A minibinder against a glutaredoxin-like protein

The binder covers a mixed surface on a glutaredoxin-like protein from fish of the family Leuciscidae. At one end, a helix and a loop present charged and aromatic side chains. In the middle lies a greasy strand, rich in methionine, and at the other end is a helix carrying leucine, lysine and arginine. The 86-residue binder lays its first two helices across this surface.

Target sequence, possibly one domain of the protein: MLLSSVFRRLCTSTQRPVLLLFTKDPCPLCDEAKAALEPYTHRVQLQEVDITLPENRVWFDRYRYHIPVFHLNGQFLMMHRVNATLLEKRLDEATTTGQ

Starting binder: SMIKELYDKLEKMLDKIREIENIDESEAVLELFAALGSIFMALQEVDASDDDDADEKVEKLWKKAEELEEKAKKLEYEVVIKRKNQ

In silico complex, binder last:
Amino acid sequence: MLLSSVFRRLCTSTQRPVLLLFTKDPCPLCDEAKAALEPYTHRVQLQEVDITLPENRVWFDRYRYHIPVFHLNGQFLMMHRVNATLLEKRLDEATTTGQ
Amino acid sequence: SMIKELYDKLEKMLDKIREIENIDESEAVLELFAALGSIFMALQEVDASDDDDADEKVEKLWKKAEELEEKAKKLEYEVVIKRKNQ
């Protein structure tokens, strides 16, 4: 009855969904977002994207006024702050896997 | 879904407003970004809620996005004309 084993059997991917967090340093709202994500560390692979790095210029141009911005499995999810209701809804959808 | 389509529209509008900013960095451009962010936040709340009136709320937000898009087109025209006169 382990959630991780159910994910591995029901999804084509055997890994937790990737949650991208578009950030910069300093960013107090980004710090608050990371704290709010702590309960979800077992459900997502959190990856931070520093938009100020030269290789991330497209993200800087797009999101610099809206950080933090979050993508789940490569698709836009939310911006400014963590919306726990929306995050849980999308994670639950990912665990039921596309039929 | 209309929600997915509206997210896609808002993403395209981000790129459009960026193009205007590349021509002229002004308070009007910053106001467009702020207004767009407000529409994103409202859509996130509708998306999260699953309320029975979600379709009506999305349609209202779509109309706001169209109004903002028209403001952006007007601003784009003004900044292009300004640049040609320089």

The structures here are predictions, and every change in binding is a computational model's judgment of them, with nothing measured. Each step makes substitutions in the baseline, the best design so far, and is compared with it.

In step 1, let's talk about E11M+F33M. The binder's E11, in helix 1, only grazes the target's R62, Y63 and F76, while F33, in helix 2, rests on the target's Y65. The pair is predicted to help binding and becomes the baseline. M11 now packs against Y63 and F76, and M33 stays on Y65. The binder's L14 trades Y63 for the target's H66, and its M41 picks up the target's R81. A flexible, nonpolar methionine plausibly suits the aromatic rings better than glutamate does, though neither substitution can be credited alone.

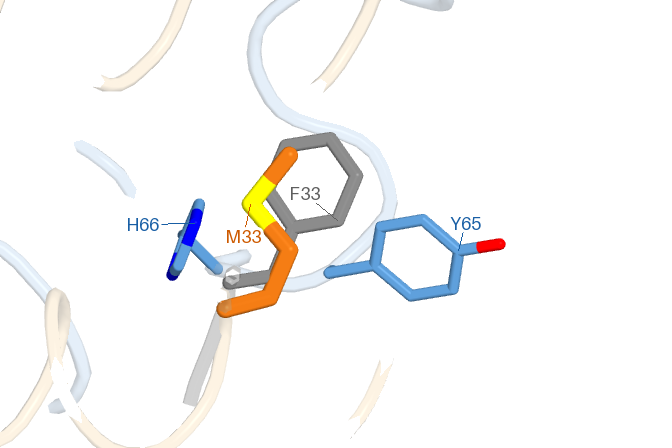
F33M beside the target's Y65 and H66, with the old side chain in gray, the new one in orange and target residues in blue. Only one of the repeated predictions is pictured each time, with dashes for its possible hydrogen bonds; some don't hold up in repeat predictions, and the text doesn't count them.

Step 2 is Q44Y, in helix 2. Q44 lies against the target's M78 and L86 and hydrogen bonds to the backbone of its M79. What happens to predicted binding is that it falls sharply. The variant cannot be placed reliably, so there are no new contacts to read. A rigid tyrosine ring probably cannot both fit this space and reproduce the backbone bond.

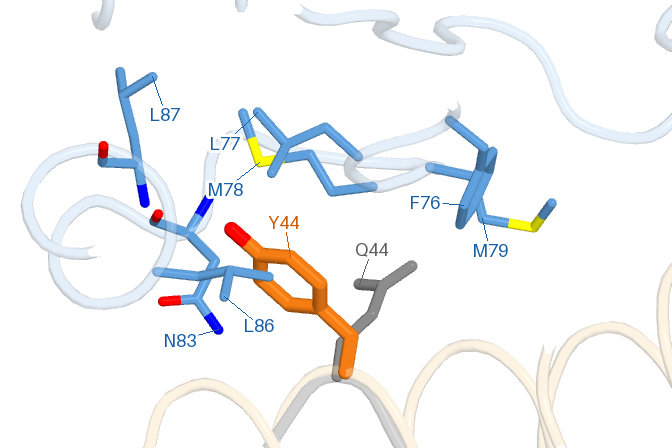
Q44Y laid onto the baseline's pose, among target residues including M78, M79 and L86.

Step 3 makes S49L in the loop after helix 2, where serine just brushes the target's K89. In summary, the predicted direction for binding is downward. L49 finds no lasting partner, and the binder's L14 loses H66. Leucine may simply be a poor choice for an exposed turn, but the contacts do not settle the cause.

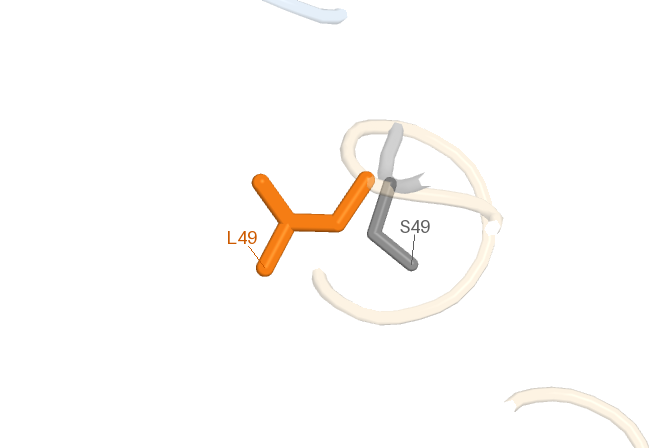
S49L, with no target residue near enough to draw.

Step 4 is D47N, at the end of helix 2. D47 forms salt bridges with the target's K89 and R90, hydrogen bonds to K89 through its own backbone, and leans on L86. Following this substitution, the target is predicted to be bound far worse than by the baseline. No dependable pose emerges. Asparagine has nearly the shape of aspartate without its charge, which points to the salt bridges as the loss.

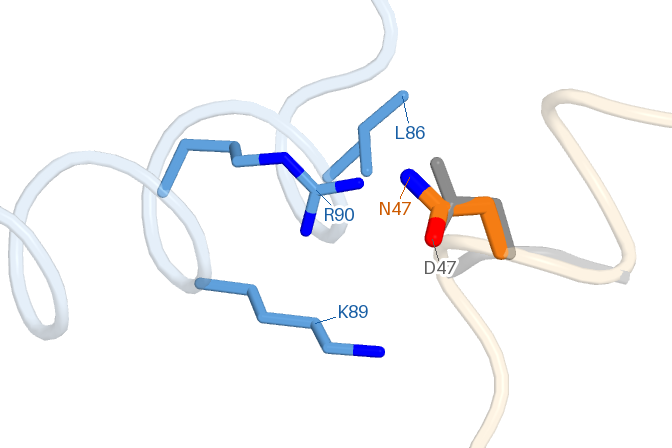
D47N laid onto the baseline's pose, beside the target's L86, K89 and R90.

For step 5, let's talk about L14F. This helix 1 leucine sits against the target's R62 and H66. The substitution is predicted to hurt binding badly, and the binder's position becomes uncertain. Phenylalanine is also hydrophobic, so the likely trouble is its larger, flatter shape.

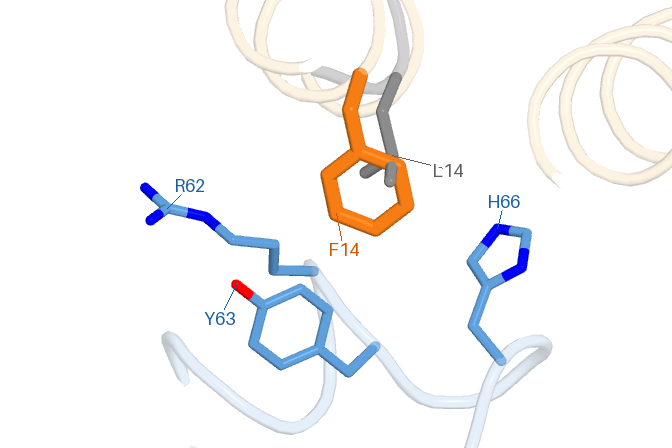
L14F near the target's R62, Y63 and H66.

Step 6 combines G37P+F40Y in helix 2. G37 lies at the edge of contact with the target's H66 and H80, and F40 packs against its F76 and M79. What happens to modelled binding is that it drops steeply, with no trustworthy arrangement of the complex. Proline tends to disrupt a helix, and tyrosine brings a hydroxyl to a greasy patch. Either could be responsible.

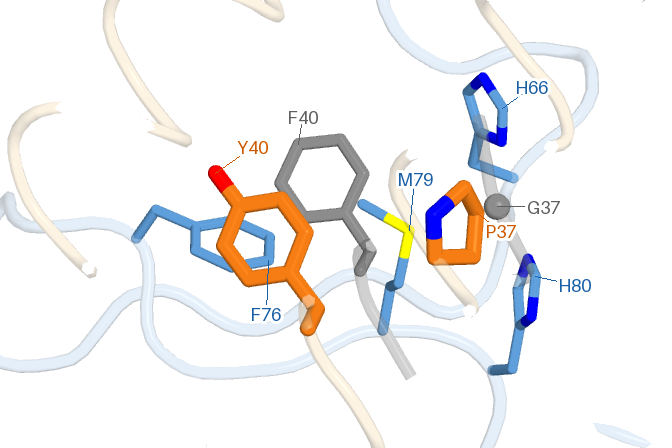
G37P+F40Y near the target's H66, F76, M79 and H80.

Step 7 tries L14M+F40E, replacing the leucine on the target's R62 and H66 and the phenylalanine on its F76 and M79. The predicted direction for binding is strongly downward, and the model finds no convincing fit. Placing a charge against nonpolar side chains is the more obvious cost, but L14M is not tested separately and may contribute.

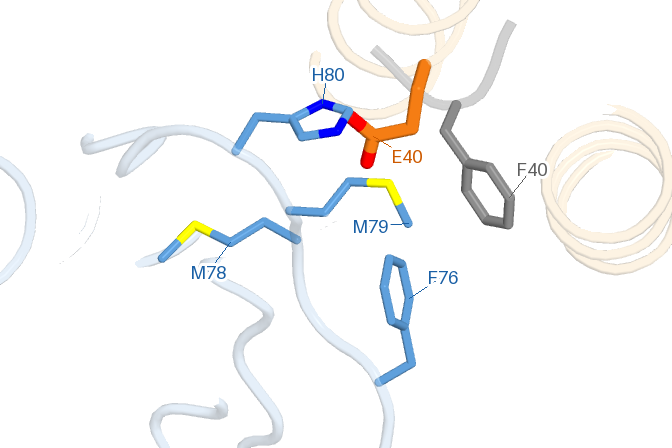
F40E near the target's F76, M78, M79 and H80.

Step 8 is M11Q+L30R. M11 touches the target's Y63 and F76, and L30, in helix 2, touches its Y65. Following these substitutions, the target is expected to be bound worse than by the baseline. Q11 hydrogen bonds to Y63 but gives up the packing, and R30 makes no consistent contact. Elsewhere the binder's L14 regains Y63 and its M41 loses R81. The new hydrogen bond apparently does not repay the nonpolar contact lost across both positions.

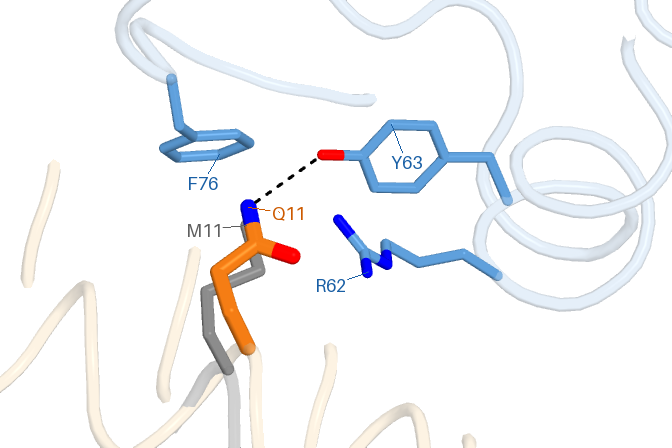
M11Q beside the target's R62, Y63 and F76.

In step 9, let's talk about E21S+F40Y. E21, in helix 1, forms a salt bridge with the target's R64 and both hydrogen bonds to and packs against its Y65. F40 rests on the target's F76 and M79. The pair is predicted to hurt binding severely, leaving the pose unresolved. Serine cannot make the salt bridge. F40Y also appears in step 6, which casts suspicion on it, though both times it has a risky companion.

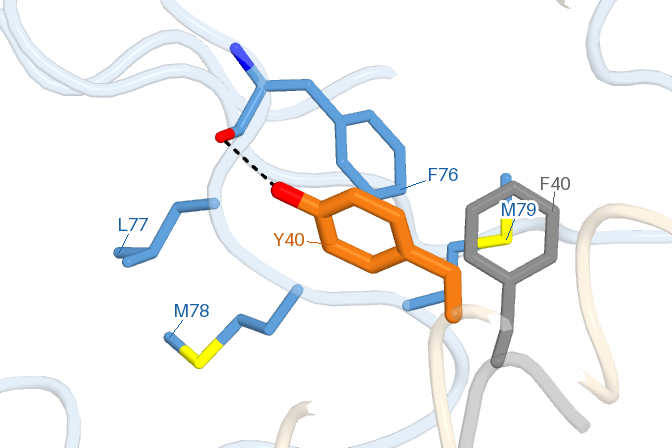
F40Y near the target's F76, L77, M78 and M79.

Step 10 makes E21D, at the same glutamate that engages the target's R64 and Y65. What happens to predicted binding is that it goes up, and this design becomes the baseline. D21 preserves the salt bridge, hydrogen bond and packing. The binder's L14 adds the target's Y63, and its R18 adds R62. The shorter acid may let helix 1 settle closer, or have less freedom to lose on binding.

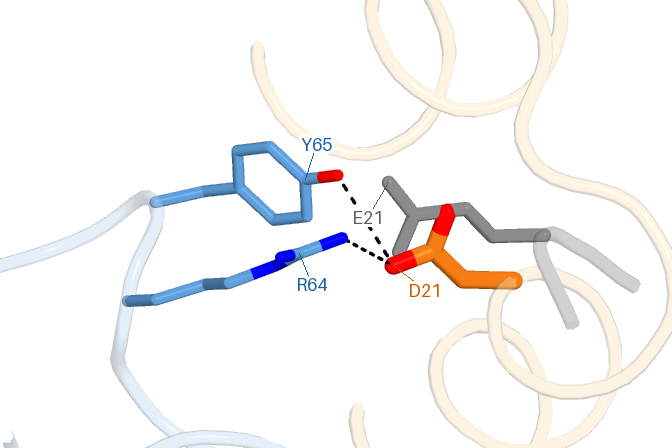
E21D beside the target's R64 and Y65.

Step 11 is G37A+A48L, both in helix 2. G37 lightly touches the target's H66, M79 and H80, and A48 sits against its T85 and L86. In short, computed binding heads far downward, and no pose can be trusted. Both substitutions enlarge a small residue facing the target, so crowding at one or both sites is a reasonable guess.

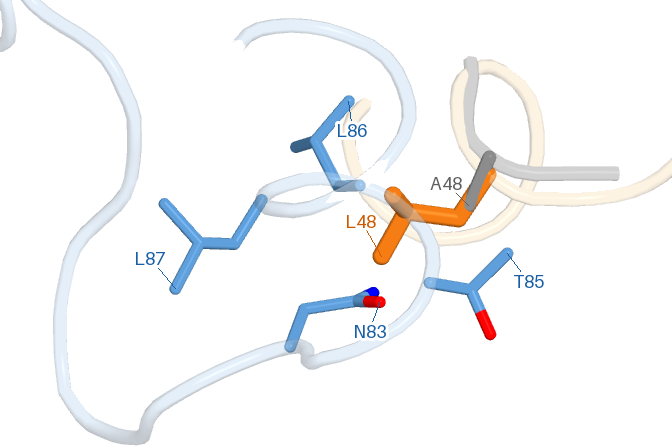
A48L laid onto the baseline's pose, beside the target's N83, T85, L86 and L87.

Step 12 makes R18E+N22R in helix 1. R18 lies against the target's D61 and R62, while N22 hardly reaches D61. Following this pair, the target is predicted to be bound better, so both substitutions are carried forward. E18 keeps the same neighbours, R22 still only skims D61, and the binder's V29 gains contact with the target's Y65. The contacts explain this poorly, since E18 now sits near the like charge of D61. An acid may suit the wider neighbourhood of the target's R62 and R64, and E18 and R22 could stabilize their helix by pairing across one turn.

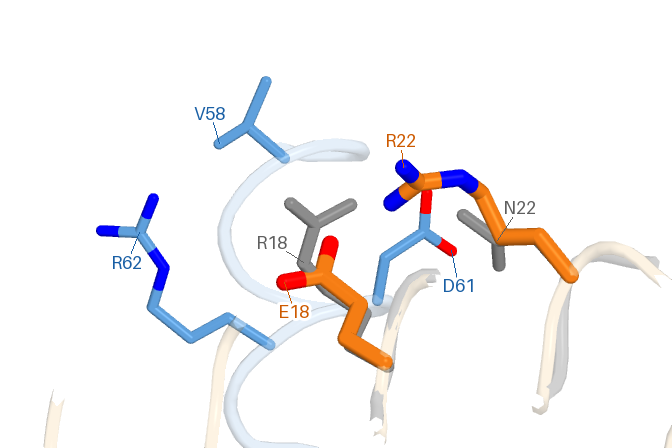
R18E+N22R near the target's V58, D61 and R62.

For step 13, let's talk about L30M+E45D. In helix 2, L30 rests on the target's Y65 and E45 hydrogen bonds to its N83. The pair leaves predicted binding about the same, and the baseline stands. M30 stays on Y65, while D45 keeps the hydrogen bond and adds a salt bridge with the target's R81. Both positions seem to accept similar chemistry, and an added salt bridge need not bring a net gain.

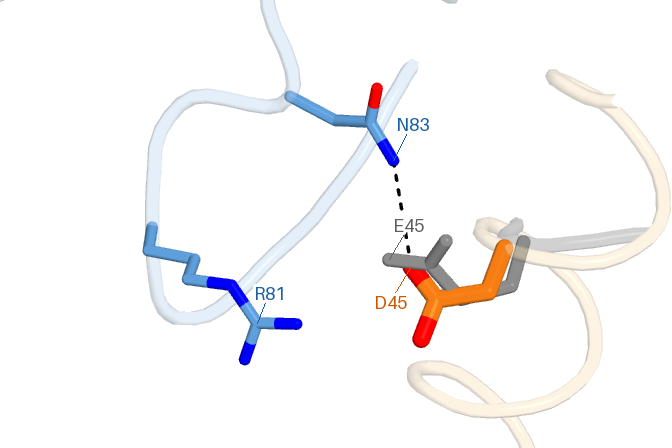
E45D beside the target's R81 and N83.

Step 14 is Y7F+D21E, in helix 1. Y7 packs against the target's F76, and D21 holds its R64 and Y65. What happens to modelled binding is that it plunges, and the binder has no well-defined placement. Step 10 suggests that returning to glutamate costs something, yet earlier designs dock with E21. The lost hydroxyl of Y7 may therefore matter, or E21 may fare worse beside the binder's new E18. The step cannot separate these possibilities.

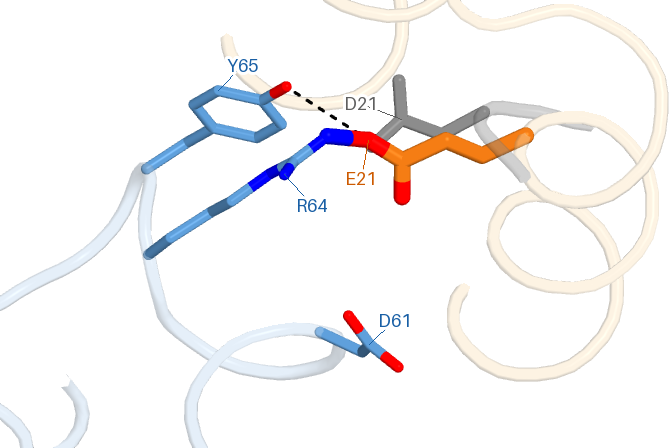
D21E near the target's D61, R64 and Y65.

Step 15 makes E67K+I81K in the binder's helix 3, where neither residue keeps any contact with the target. The predicted direction for binding is essentially flat, so the baseline is retained. Neither lysine engages the target, which probably explains why even a charge reversal matters so little.

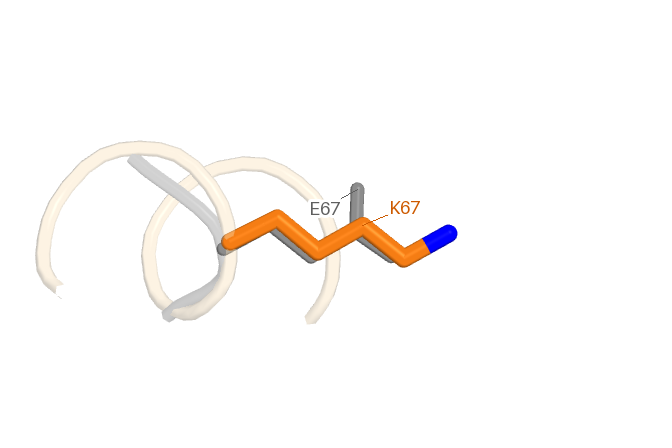
E67K, with no target residue close enough to show.

Step 16 is Q44D, replacing the glutamine that packs against the target's M78 and L86 and bonds to the M79 backbone. Following it, the target is expected to be bound far worse, and the complex cannot be modelled with confidence. Aspartate is shorter, charged and unable to donate a hydrogen bond. Together with Q44Y, this suggests that the site needs glutamine's particular reach and neutral amide.

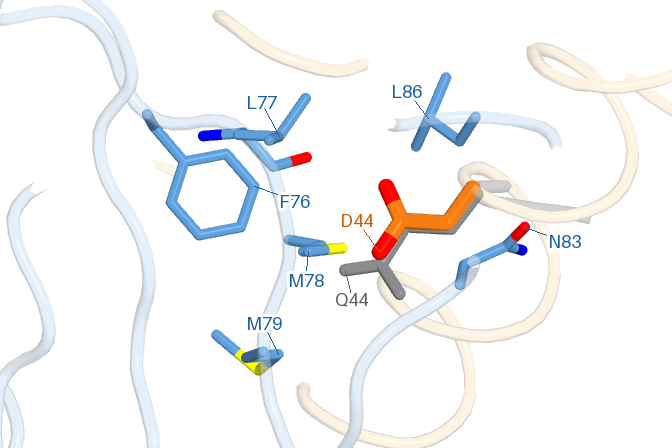
Q44D laid onto the baseline's pose, among target residues including M78, M79 and L86.

In step 17, let's talk about D47N again, now in the current baseline. D47 still pairs with the target's K89 and R90 and touches L86. The substitution is predicted to hurt binding greatly. This time a pose is available: N47 keeps the L86 packing and the backbone bond to K89 but loses the salt bridges, and the binder's V29 slips off Y65. That strengthens the inference that the charge is what matters.

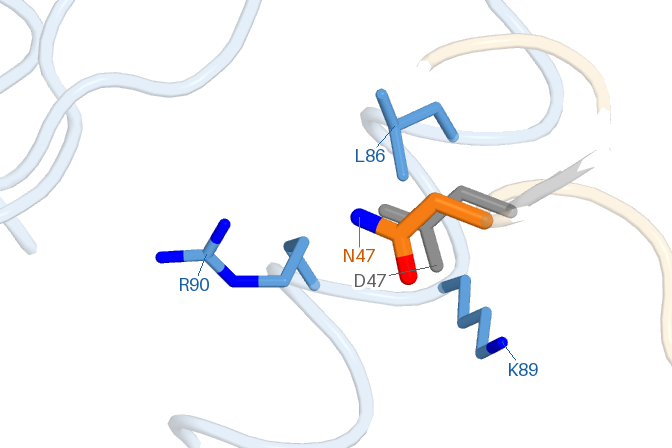
D47N beside the target's L86, K89 and R90.

The best design overall comes from step 12 and carries E11M+R18E+E21D+N22R+F33M. It is predicted to bind far better than the starting binder, with a confidently modelled interface.

Final binder: SMIKELYDKLMKMLDKIEEIDRIDESEAVLELMAALGSIFMALQEVDASDDDDADEKVEKLWKKAEELEEKAKKLEYEVVIKRKNQ

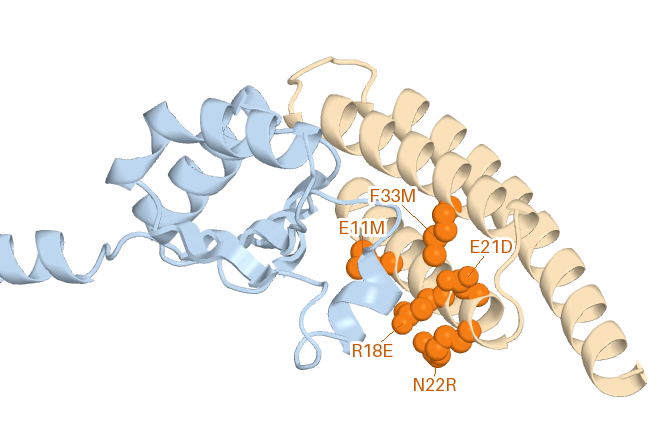
The final complex, with the target in pale blue, the binder in pale orange and side chains that differ from the start as orange spheres.

The predictions favor a binder with a nonpolar centre and acids at both ends. At one end, they favor a negative charge at binder position 47 for the target's K89 and R90. At the other, they favor aspartate over glutamate at position 21 for the target's R64 and Y65. The binder's D15 and E25 also meet the target's R62 and R64, though neither is tested.

Between these ends, the favored designs keep glutamine at binder position 44 for the target's M79 backbone, and leucine at 14 against its R62 and Y63. The binder's Y7, M11 and F40 gather around the target's F76, and its V29, L30 and M33 around Y65, although the evidence for these comes from paired substitutions or contacts alone.

The predictions disfavor neutralizing D47, replacing Q44 with a ring or a short acid, and putting phenylalanine at 14 or leucine at 49. Less certainly, they disfavor added polarity at 11, 30 and 40, removal of the Y7 hydroxyl, and extra bulk at 37 and 48. They leave more freedom for conservative changes at 30 and 45, and at the tested positions of helix 3, away from the target.